# Reading an antibody interface with a DUF960 protein

A tyrosine ends the chain of the DUF960 domain-containing protein from Eubacteriales, and it lies in the site approached by this antibody Fv, alongside hydrophobic strand residues and several charges. Every structure and outcome described here comes from computation, and none has been measured.

The target sequence: MFDKTKYLTRGVQEQLTIPLQRALWEMIDLLTIEKDYLQIFELTQISESQIHILHRQEVPGFSSELSIHGNLQKEKLKIYVIDDGDYSTMLLAEEY

The starting Fv: VH: QITLKESGPTLVKPTQTLTLTCTVSGFSLTSYNVHWIRQPPGKALEWLGVIRINDKIYYNAAFMSRLTITKDNSKNQVVLTMNNMDPVDTATYYCARTGSPPRPKFYWGQGTLVTVSS VL: DIQMTQSPSSLSASVGDRVTITCKASQDIKDDLAWYQQKPGKAPKLLIYDADSRATGVPDRFSGSGYGTDFTFTISSLQPEDIATYFCQQYYSLPYTFGQGTKLEIK

Predicted structure:
Amino acid sequence: MFDKTKYLTRGVQEQLTIPLQRALWEMIDLLTIEKDYLQIFELTQISESQIHILHRQEVPGFSSELSIHGNLQKEKLKIYVIDDGDYSTMLLAEEY
Amino acid sequence: QITLKESGPTLVKPTQTLTLTCTVSGFSLTSYNVHWIRQPPGKALEWLGVIRINDKIYYNAAFMSRLTITKDNSKNQVVLTMNNMDPVDTATYYCARTGSPPRPKFYWGQGTLVTVSS
Amino acid sequence: DIQMTQSPSSLSASVGDRVTITCKASQDIKDDLAWYQQKPGKAPKLLIYDADSRATGVPDRFSGSGYGTDFTFTISSLQPEDIATYFCQQYYSLPYTFGQGTKLEIK
């Protein structure tokens, strides 16, 4: 899963920088447990230059946190990455 | 227009097997998850299970030994089978689609009341 | 399983009143919390998702807040059509679980 063609929505292009997009894809690739088809990212601006990222999936249950340098256009943003078997799509939760 | 409609018997005797069919329109079962949820009269809603777009099925452990959920994408149908019905299983049974992948934007069917009585 | 404890079980209020209902999760559910309105004989209607986001077409007198374990649902100015039972629901982990409901009545 998450090993084929990767797409992203216009909303993701507008809200996330390319380095941030890459960080989210890398967090999925680094999973050592079975990957759920839905990956969830909660992004929070915690300072002028720090973004907190909560990465989780429902089944099997997984949750991981890290912070990176960067700025969001919003204080909070929820991102989905969905694998449908043929390709993966990164999208804003509100776009689905 | 998104619709879900539950159909099946409204009266079942104790020990019998309940089969309910959820017929959907306005969306594809290959693109959205479908859940079964019930509500006993005057009580809280109880989540029974989900069949996902990837055909994986997850059941509430409290009902898991008695439940089977299947779907037929070409017929736009999701089927709930519940064995060994008991009067405490009397409830309104709903099927519901999520608006986001397994998240709470349910589009609910109208529900069907199933009474389990001698 | 995550227990959802809702308060109060019932509430009487007058038109124009501010109404507040709370929901407590038995463990951290982040913002994976929805609020529903249910009228007799009808399916639940989604009002609030992700703790604080209004569903499409929901009047702005309905609002929600919270993160983690403690959540609040508010009707800023009660209207006659708001008579219903209100539920919270967590969708953080399977099985999804619901609060027992708050029956809201007009004085």

Antibody residues carry H: or L: for the heavy or light chain, and target residues have no prefix. Numbering runs sequentially along each chain.

In the starting model, CDR-H3 lies against Leu38, Tyr80, Ile82 and the terminal Tyr96. CDR-H2 meets the loop bearing Glu34, Asp36 and Tyr37, while light-chain aspartates pair with Arg56 and Lys78. This design is the first running best.

1. H:P101D and H:P102M replace two CDR-H3 prolines. Both touch Leu38, and H:Pro101 also touches Tyr80, Ile82 and Tyr96. The pair is predicted to be tolerated, without a gain, and is not kept. The aspartate hydrogen-bonds to Tyr80 and the methionine rests on Glu58, perhaps offsetting the lost hydrophobic contacts.

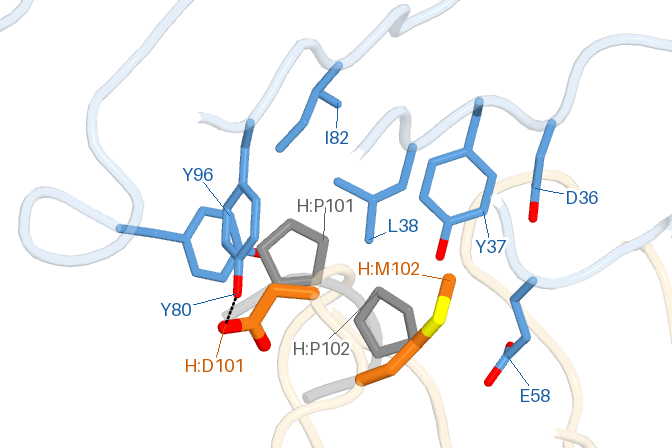
H:P101D and H:P102M near Leu38, Glu58 and Tyr80, with old side chains gray, new ones orange and target residues blue. Dashes in these pictures mark polar contacts in a single prediction; a bond that most other predictions lack is treated as absent in the text.

2. H:Y58D changes a CDR-H2 tyrosine lying on Val59, and L:Y92F a CDR-L3 tyrosine lying on Arg56. The variant is expected to hurt badly. It cannot be placed reliably on the target, so contacts offer no explanation. Exchanging a ring for a charge is the harsher change, but neither replacement is tested alone.

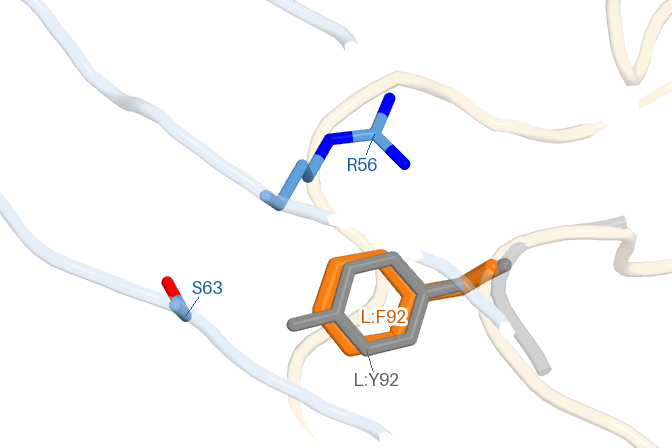
L:Y92F with Arg56 and Ser63.

3. L:D32Q replaces a CDR-L1 aspartate paired with Arg56 and Lys78, while L:Y92E replaces the ring against Arg56. Together they are predicted to be damaging. The glutamine hydrogen-bonds to Arg56 and the glutamate forms a salt bridge with it, which may not repay the loss of two salt bridges and the aromatic contact.

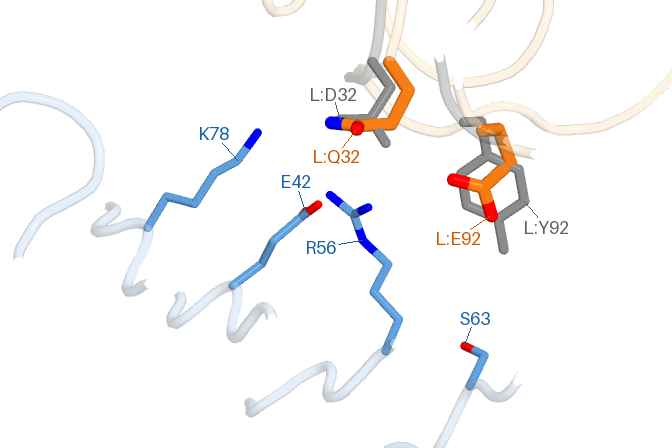
L:D32Q and L:Y92E with Arg56 and Lys78.

4. H:P102H changes only the CDR-H3 proline whose sole partner is Leu38. It is predicted to be strongly advantageous and becomes the running best. The histidine contacts Ile40 and Tyr80, with a backbone hydrogen bond to the latter, and H:Ser100 also bonds to Tyr80. In this background, a closer fit around Tyr80 probably explains the gain.

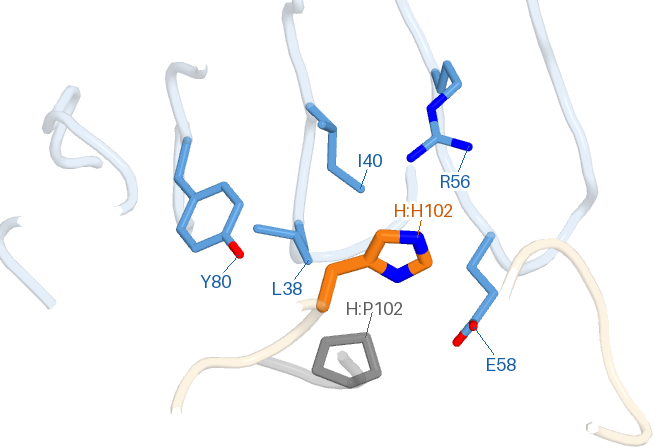
H:P102H near Leu38, Ile40 and Tyr80, with the old binder laid onto the new pose.

5. This variant combines H:Y32F, H:P101V, H:R103Q and L:L94V. Beforehand, H:Tyr32 in CDR-H1 touches Tyr96, H:Pro101 touches Leu38, Tyr80 and Tyr96, H:Arg103 sits near the similarly charged Lys78, and L:Leu94 meets Glu58. The prediction is essentially unchanged, so the running best stands. H:Val101 reaches Ile82 and H:Gln103 bonds to the Ala93 backbone, while the other two positions largely lose contact. Gains and losses may cancel.

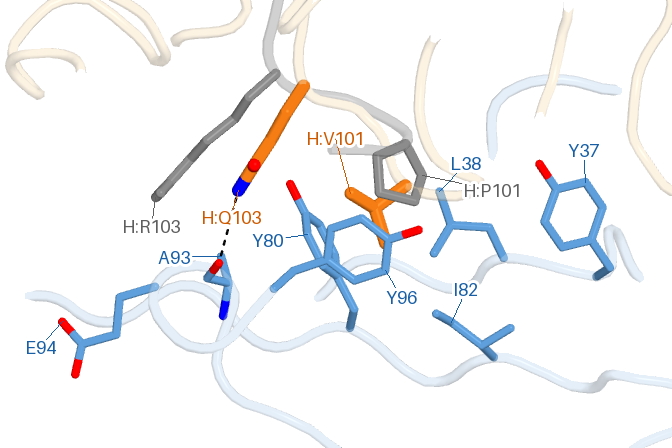
H:P101V and H:R103Q with Tyr80, Ile82 and Ala93.

6. H:S100K replaces a CDR-H3 serine that hydrogen-bonds to Tyr80 and touches Tyr96. This is expected to hurt. Lysine keeps the Tyr96 contact but loses Tyr80, and CDR-H1 lets go of Tyr96. A long, charged side chain may be difficult to accommodate without disturbing its neighbours.

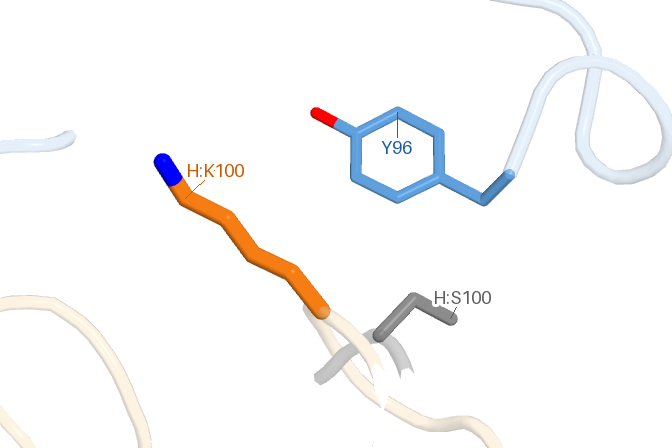
H:S100K beside Tyr96, with the old binder laid onto the new pose.

7. H:Y32R and H:P101L alter two residues touching Tyr96, while H:N54D and L:D52E alter residues that only graze Tyr37 and Lys76, respectively. The combination is predicted to be damaging. Neither the arginine nor the glutamate finds a lasting partner, and the aspartate remains peripheral. The leucine trades Leu38, Tyr80 and Tyr96 for Ile82 alone, so thinner packing is a plausible cause.

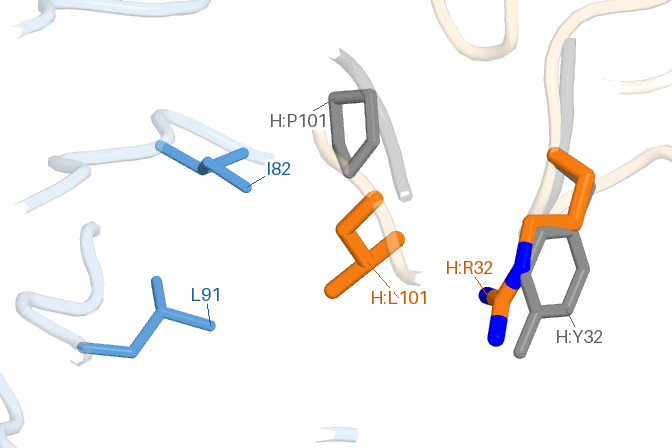
H:P101L and H:Y32R with Ile82 and Leu91, the old binder laid onto the new pose.

8. H:P101I replaces the proline on Leu38, Tyr80 and Tyr96, and L:D32G removes an aspartate that pairs with Arg56 but lies near Glu42. These replacements are expected to hurt. Isoleucine keeps the proline's partners and adds Ile82, whereas glycine makes no stable contact. The missing salt bridge is a suspect, although CDR-H1 also loses Tyr96.

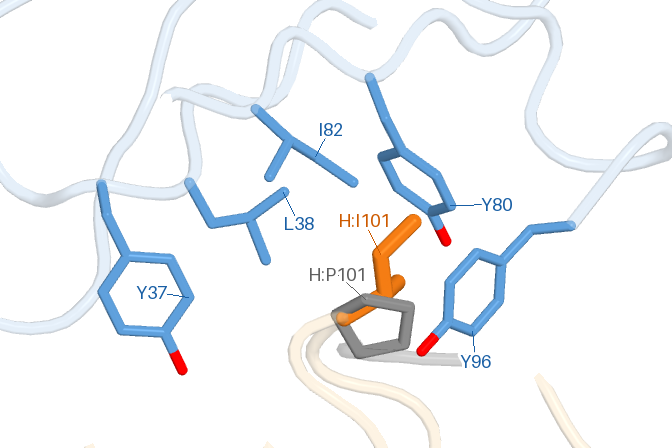
H:P101I among Leu38, Tyr80, Ile82 and Tyr96.

9. H:K105F changes a CDR-H3 lysine with no lasting target contact, and L:L94Y changes the CDR-L3 leucine against Glu58. Predicted to be advantageous, both enter the running best. The tyrosine spans Glu58 and Val59, and H:His102 gains a hydrogen bond to Glu58. Better coverage of this target loop may be responsible, though the phenylalanine, still out of contact, could act indirectly.

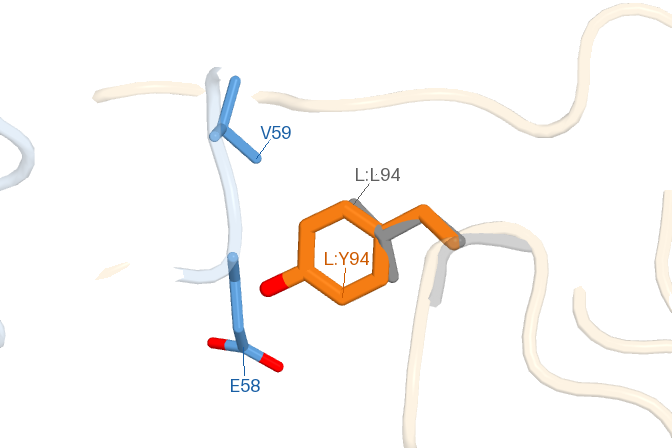
L:L94Y with Glu58 and Val59.

10. H:Y32T removes the CDR-H1 ring that rests on Tyr96. The replacement is predicted to be damaging. Threonine makes no stable target contact, but neither does phenylalanine in the tolerated variant 5. The ring may therefore matter for supporting the antibody's own loops.

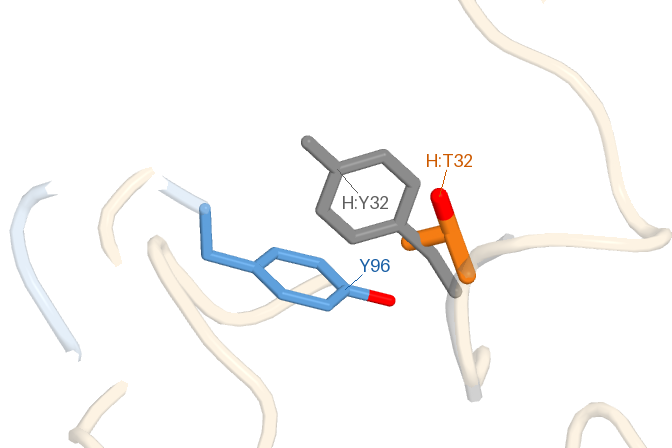
H:Y32T beside Tyr96.

11. H:N54D and H:H102P accompany the CDR-L1 replacements L:K30Y and L:D31Q. Beforehand, H:Asn54 grazes Tyr37, H:His102 contacts Ile40, Glu58 and Tyr80, L:Lys30 meets Leu54 and Glu65, and L:Asp31 faces the like charge of Glu42. The set is expected to help and becomes the running best. L:Tyr30 lies across Leu54 and Arg56 and hydrogen-bonds to Ser63, while L:Gln31 touches Glu42 and Lys78. The restored proline meets Tyr80 and Tyr96. Improved light-chain packing and relieved repulsion may outweigh placing H:Asp54 near Asp36, but no replacement is isolated here.

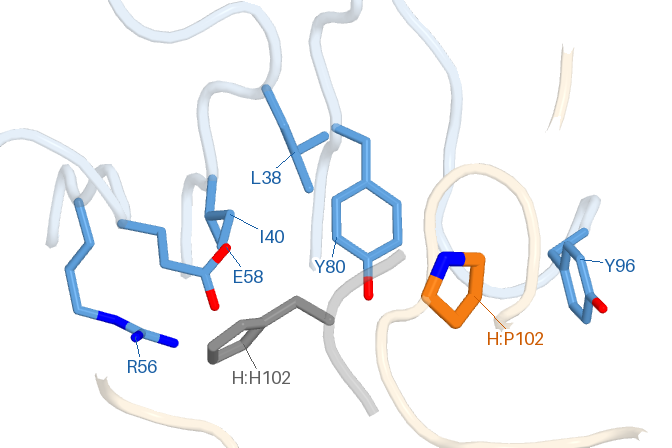
H:H102P with Ile40, Glu58, Tyr80 and Tyr96.

12. H:R52N, H:I53G and H:D54R rewrite a CDR-H2 stretch in which the arginine pairs with Asp36, the arginine and isoleucine touch Tyr37, and the aspartate lies near Asp36. H:P101I also replaces the proline now on Leu38, Tyr80 and Leu91. The variant is predicted to be severely damaging. No dependable model of the complex emerges, so a lost hold on Asp36 and Tyr37 is only a conjecture.

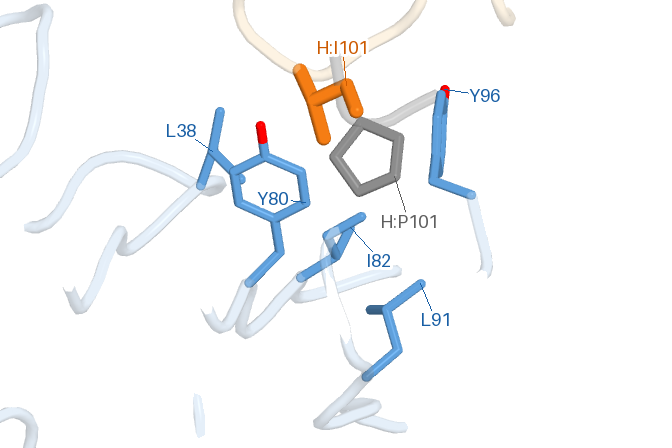
H:P101I with Leu38, Tyr80 and Leu91.

13. H:S100K replaces a serine that now only brushes Ile82 and Tyr96, and H:P102H replaces the proline on Tyr80 and Tyr96. This pairing is expected to hurt. The antibody shifts, with lysine reaching Ala93 and the Tyr96 backbone, and histidine reaching Ile40 and Glu58. Neighbouring CDR-H3 residues lose Leu38 and Leu91, which may cost more than the new contacts supply.

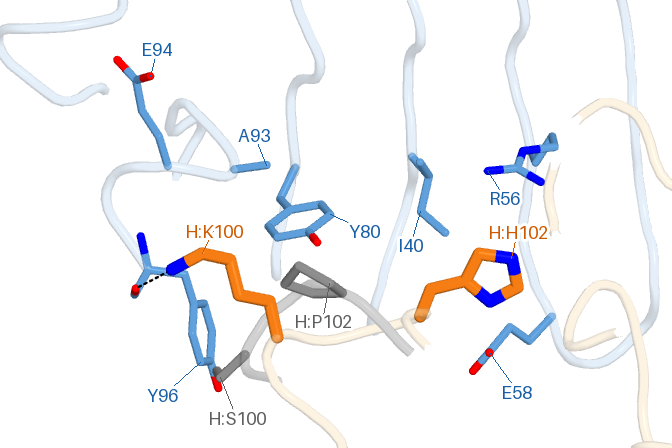
H:P102H and H:S100K with Ile40, Glu58, Ala93 and Tyr96, the old binder laid onto the new pose.

14. H:I53V shortens a side chain on Tyr37. H:R103L removes a CDR-H3 arginine that touches Leu38 and pairs with Glu58, despite nearby Arg56. Together they are expected to hurt greatly. Valine retains Tyr37, but leucine merely grazes Tyr80. The arginine's lost contacts are the likelier cause. Its replacement is tolerated in variant 5, where it has no Glu58 salt bridge to lose.

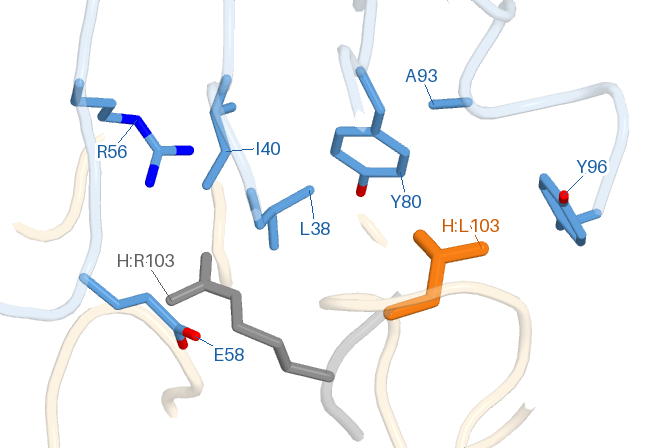
H:R103L with Leu38, Arg56, Glu58 and Tyr80.

15. H:K56N and L:D32Q replace the salt-bridge partners of Glu34 and Arg56. With them, H:Y58I changes the ring on Val59, and H:P101Q the proline on Leu38, Tyr80 and Leu91. The predicted effect is very damaging. The antibody's placement is too uncertain to read, though disturbing several anchors at once could explain the result.

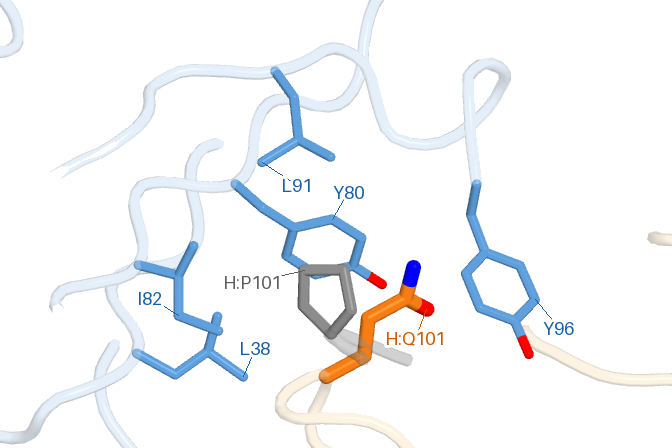
H:P101Q near Leu38, Tyr80 and Leu91, with the variant laid onto the earlier design's pose.

16. H:P102H alone replaces the proline against Tyr80 and Tyr96. It is predicted to be tolerated, with no clear benefit, and is not carried forward. Histidine hydrogen-bonds to Arg56 and Glu58 and touches Ile40 and Tyr80, but the antibody moves and loses bonds to Glu34 and Tyr37. The contrast with variant 4 suggests that its value depends on the surrounding residues.

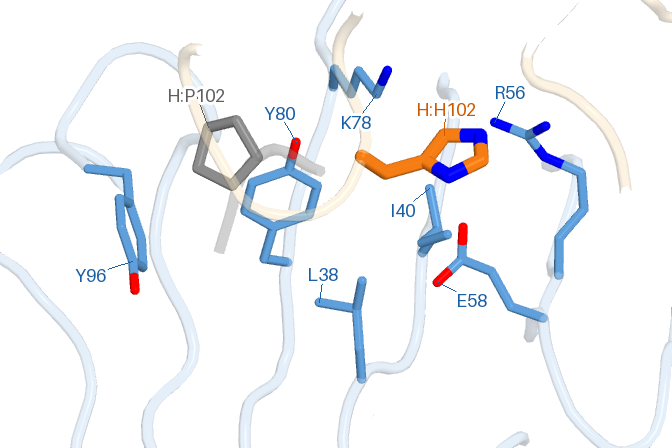
H:P102H with Ile40, Arg56, Glu58 and Tyr80.

17. H:S100K alone replaces the serine lightly touching Ile82 and Tyr96. The change is predicted to be damaging. Lysine packs against Ile82, pairs with Asp84 and makes a backbone hydrogen bond to Tyr96, so the contacts do not explain the decline. Confining and desolvating a flexible, charged side chain may be the cost, consistent with variants 6 and 13.

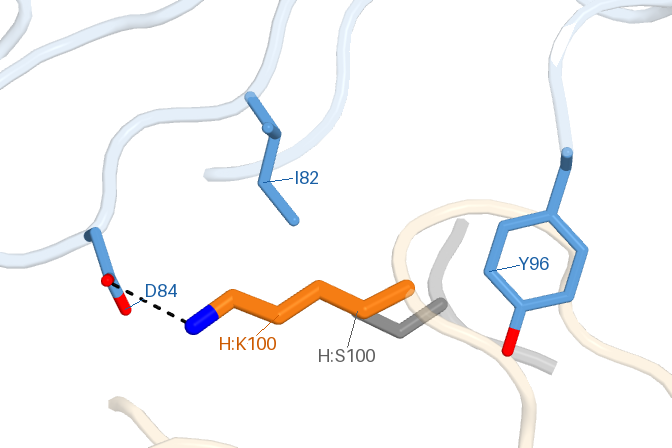
H:S100K with Ile82, Asp84 and Tyr96.

Variant 11 is the best overall, with predicted binding far better than that of the start and a confidently modelled interface. It carries H:N54D, H:K105F, L:K30Y, L:D31Q and L:L94Y.

Its sequence: VH: QITLKESGPTLVKPTQTLTLTCTVSGFSLTSYNVHWIRQPPGKALEWLGVIRIDDKIYYNAAFMSRLTITKDNSKNQVVLTMNNMDPVDTATYYCARTGSPPRPFFYWGQGTLVTVSS VL: DIQMTQSPSSLSASVGDRVTITCKASQDIYQDLAWYQQKPGKAPKLLIYDADSRATGVPDRFSGSGYGTDFTFTISSLQPEDIATYFCQQYYSYPYTFGQGTKLEIK

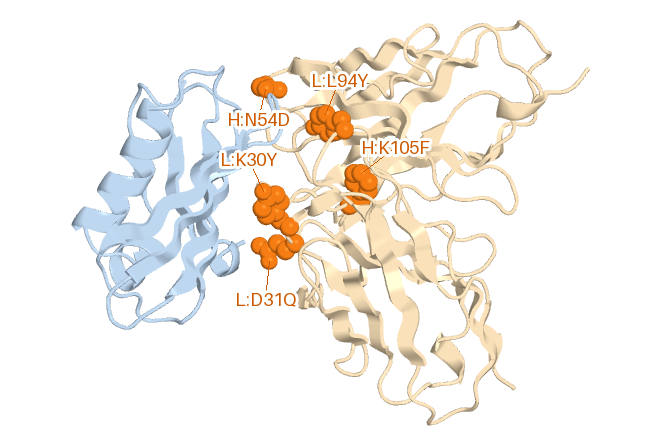
The whole final complex, with the target pale blue, the binder pale orange and side chains that differ from the start as orange spheres.

The predictions favor compact CDR-H3 residues over Leu38, Tyr80, Leu91 and Tyr96: a small H:Ser100, then H:Pro101, then either H:Pro102 or H:His102. Around them they favor complementary charges, with H:Arg52 at Asp36, H:Arg103 at Glu58 and L:Asp32 at Arg56. Tyrosines suit the flanking surfaces, with L:Tyr30 on Leu54 and Arg56 and both L:Tyr94 and H:Tyr58 at Val59, while neutral L:Gln31 suits Glu42. Most of these preferences rest on combined replacements. The clearest things to avoid are lysine in place of H:Ser100 and threonine in place of H:Tyr32. Variants that remove L:Asp32 or strip the large contact residues from CDR-H2 are also consistently predicted to be damaging.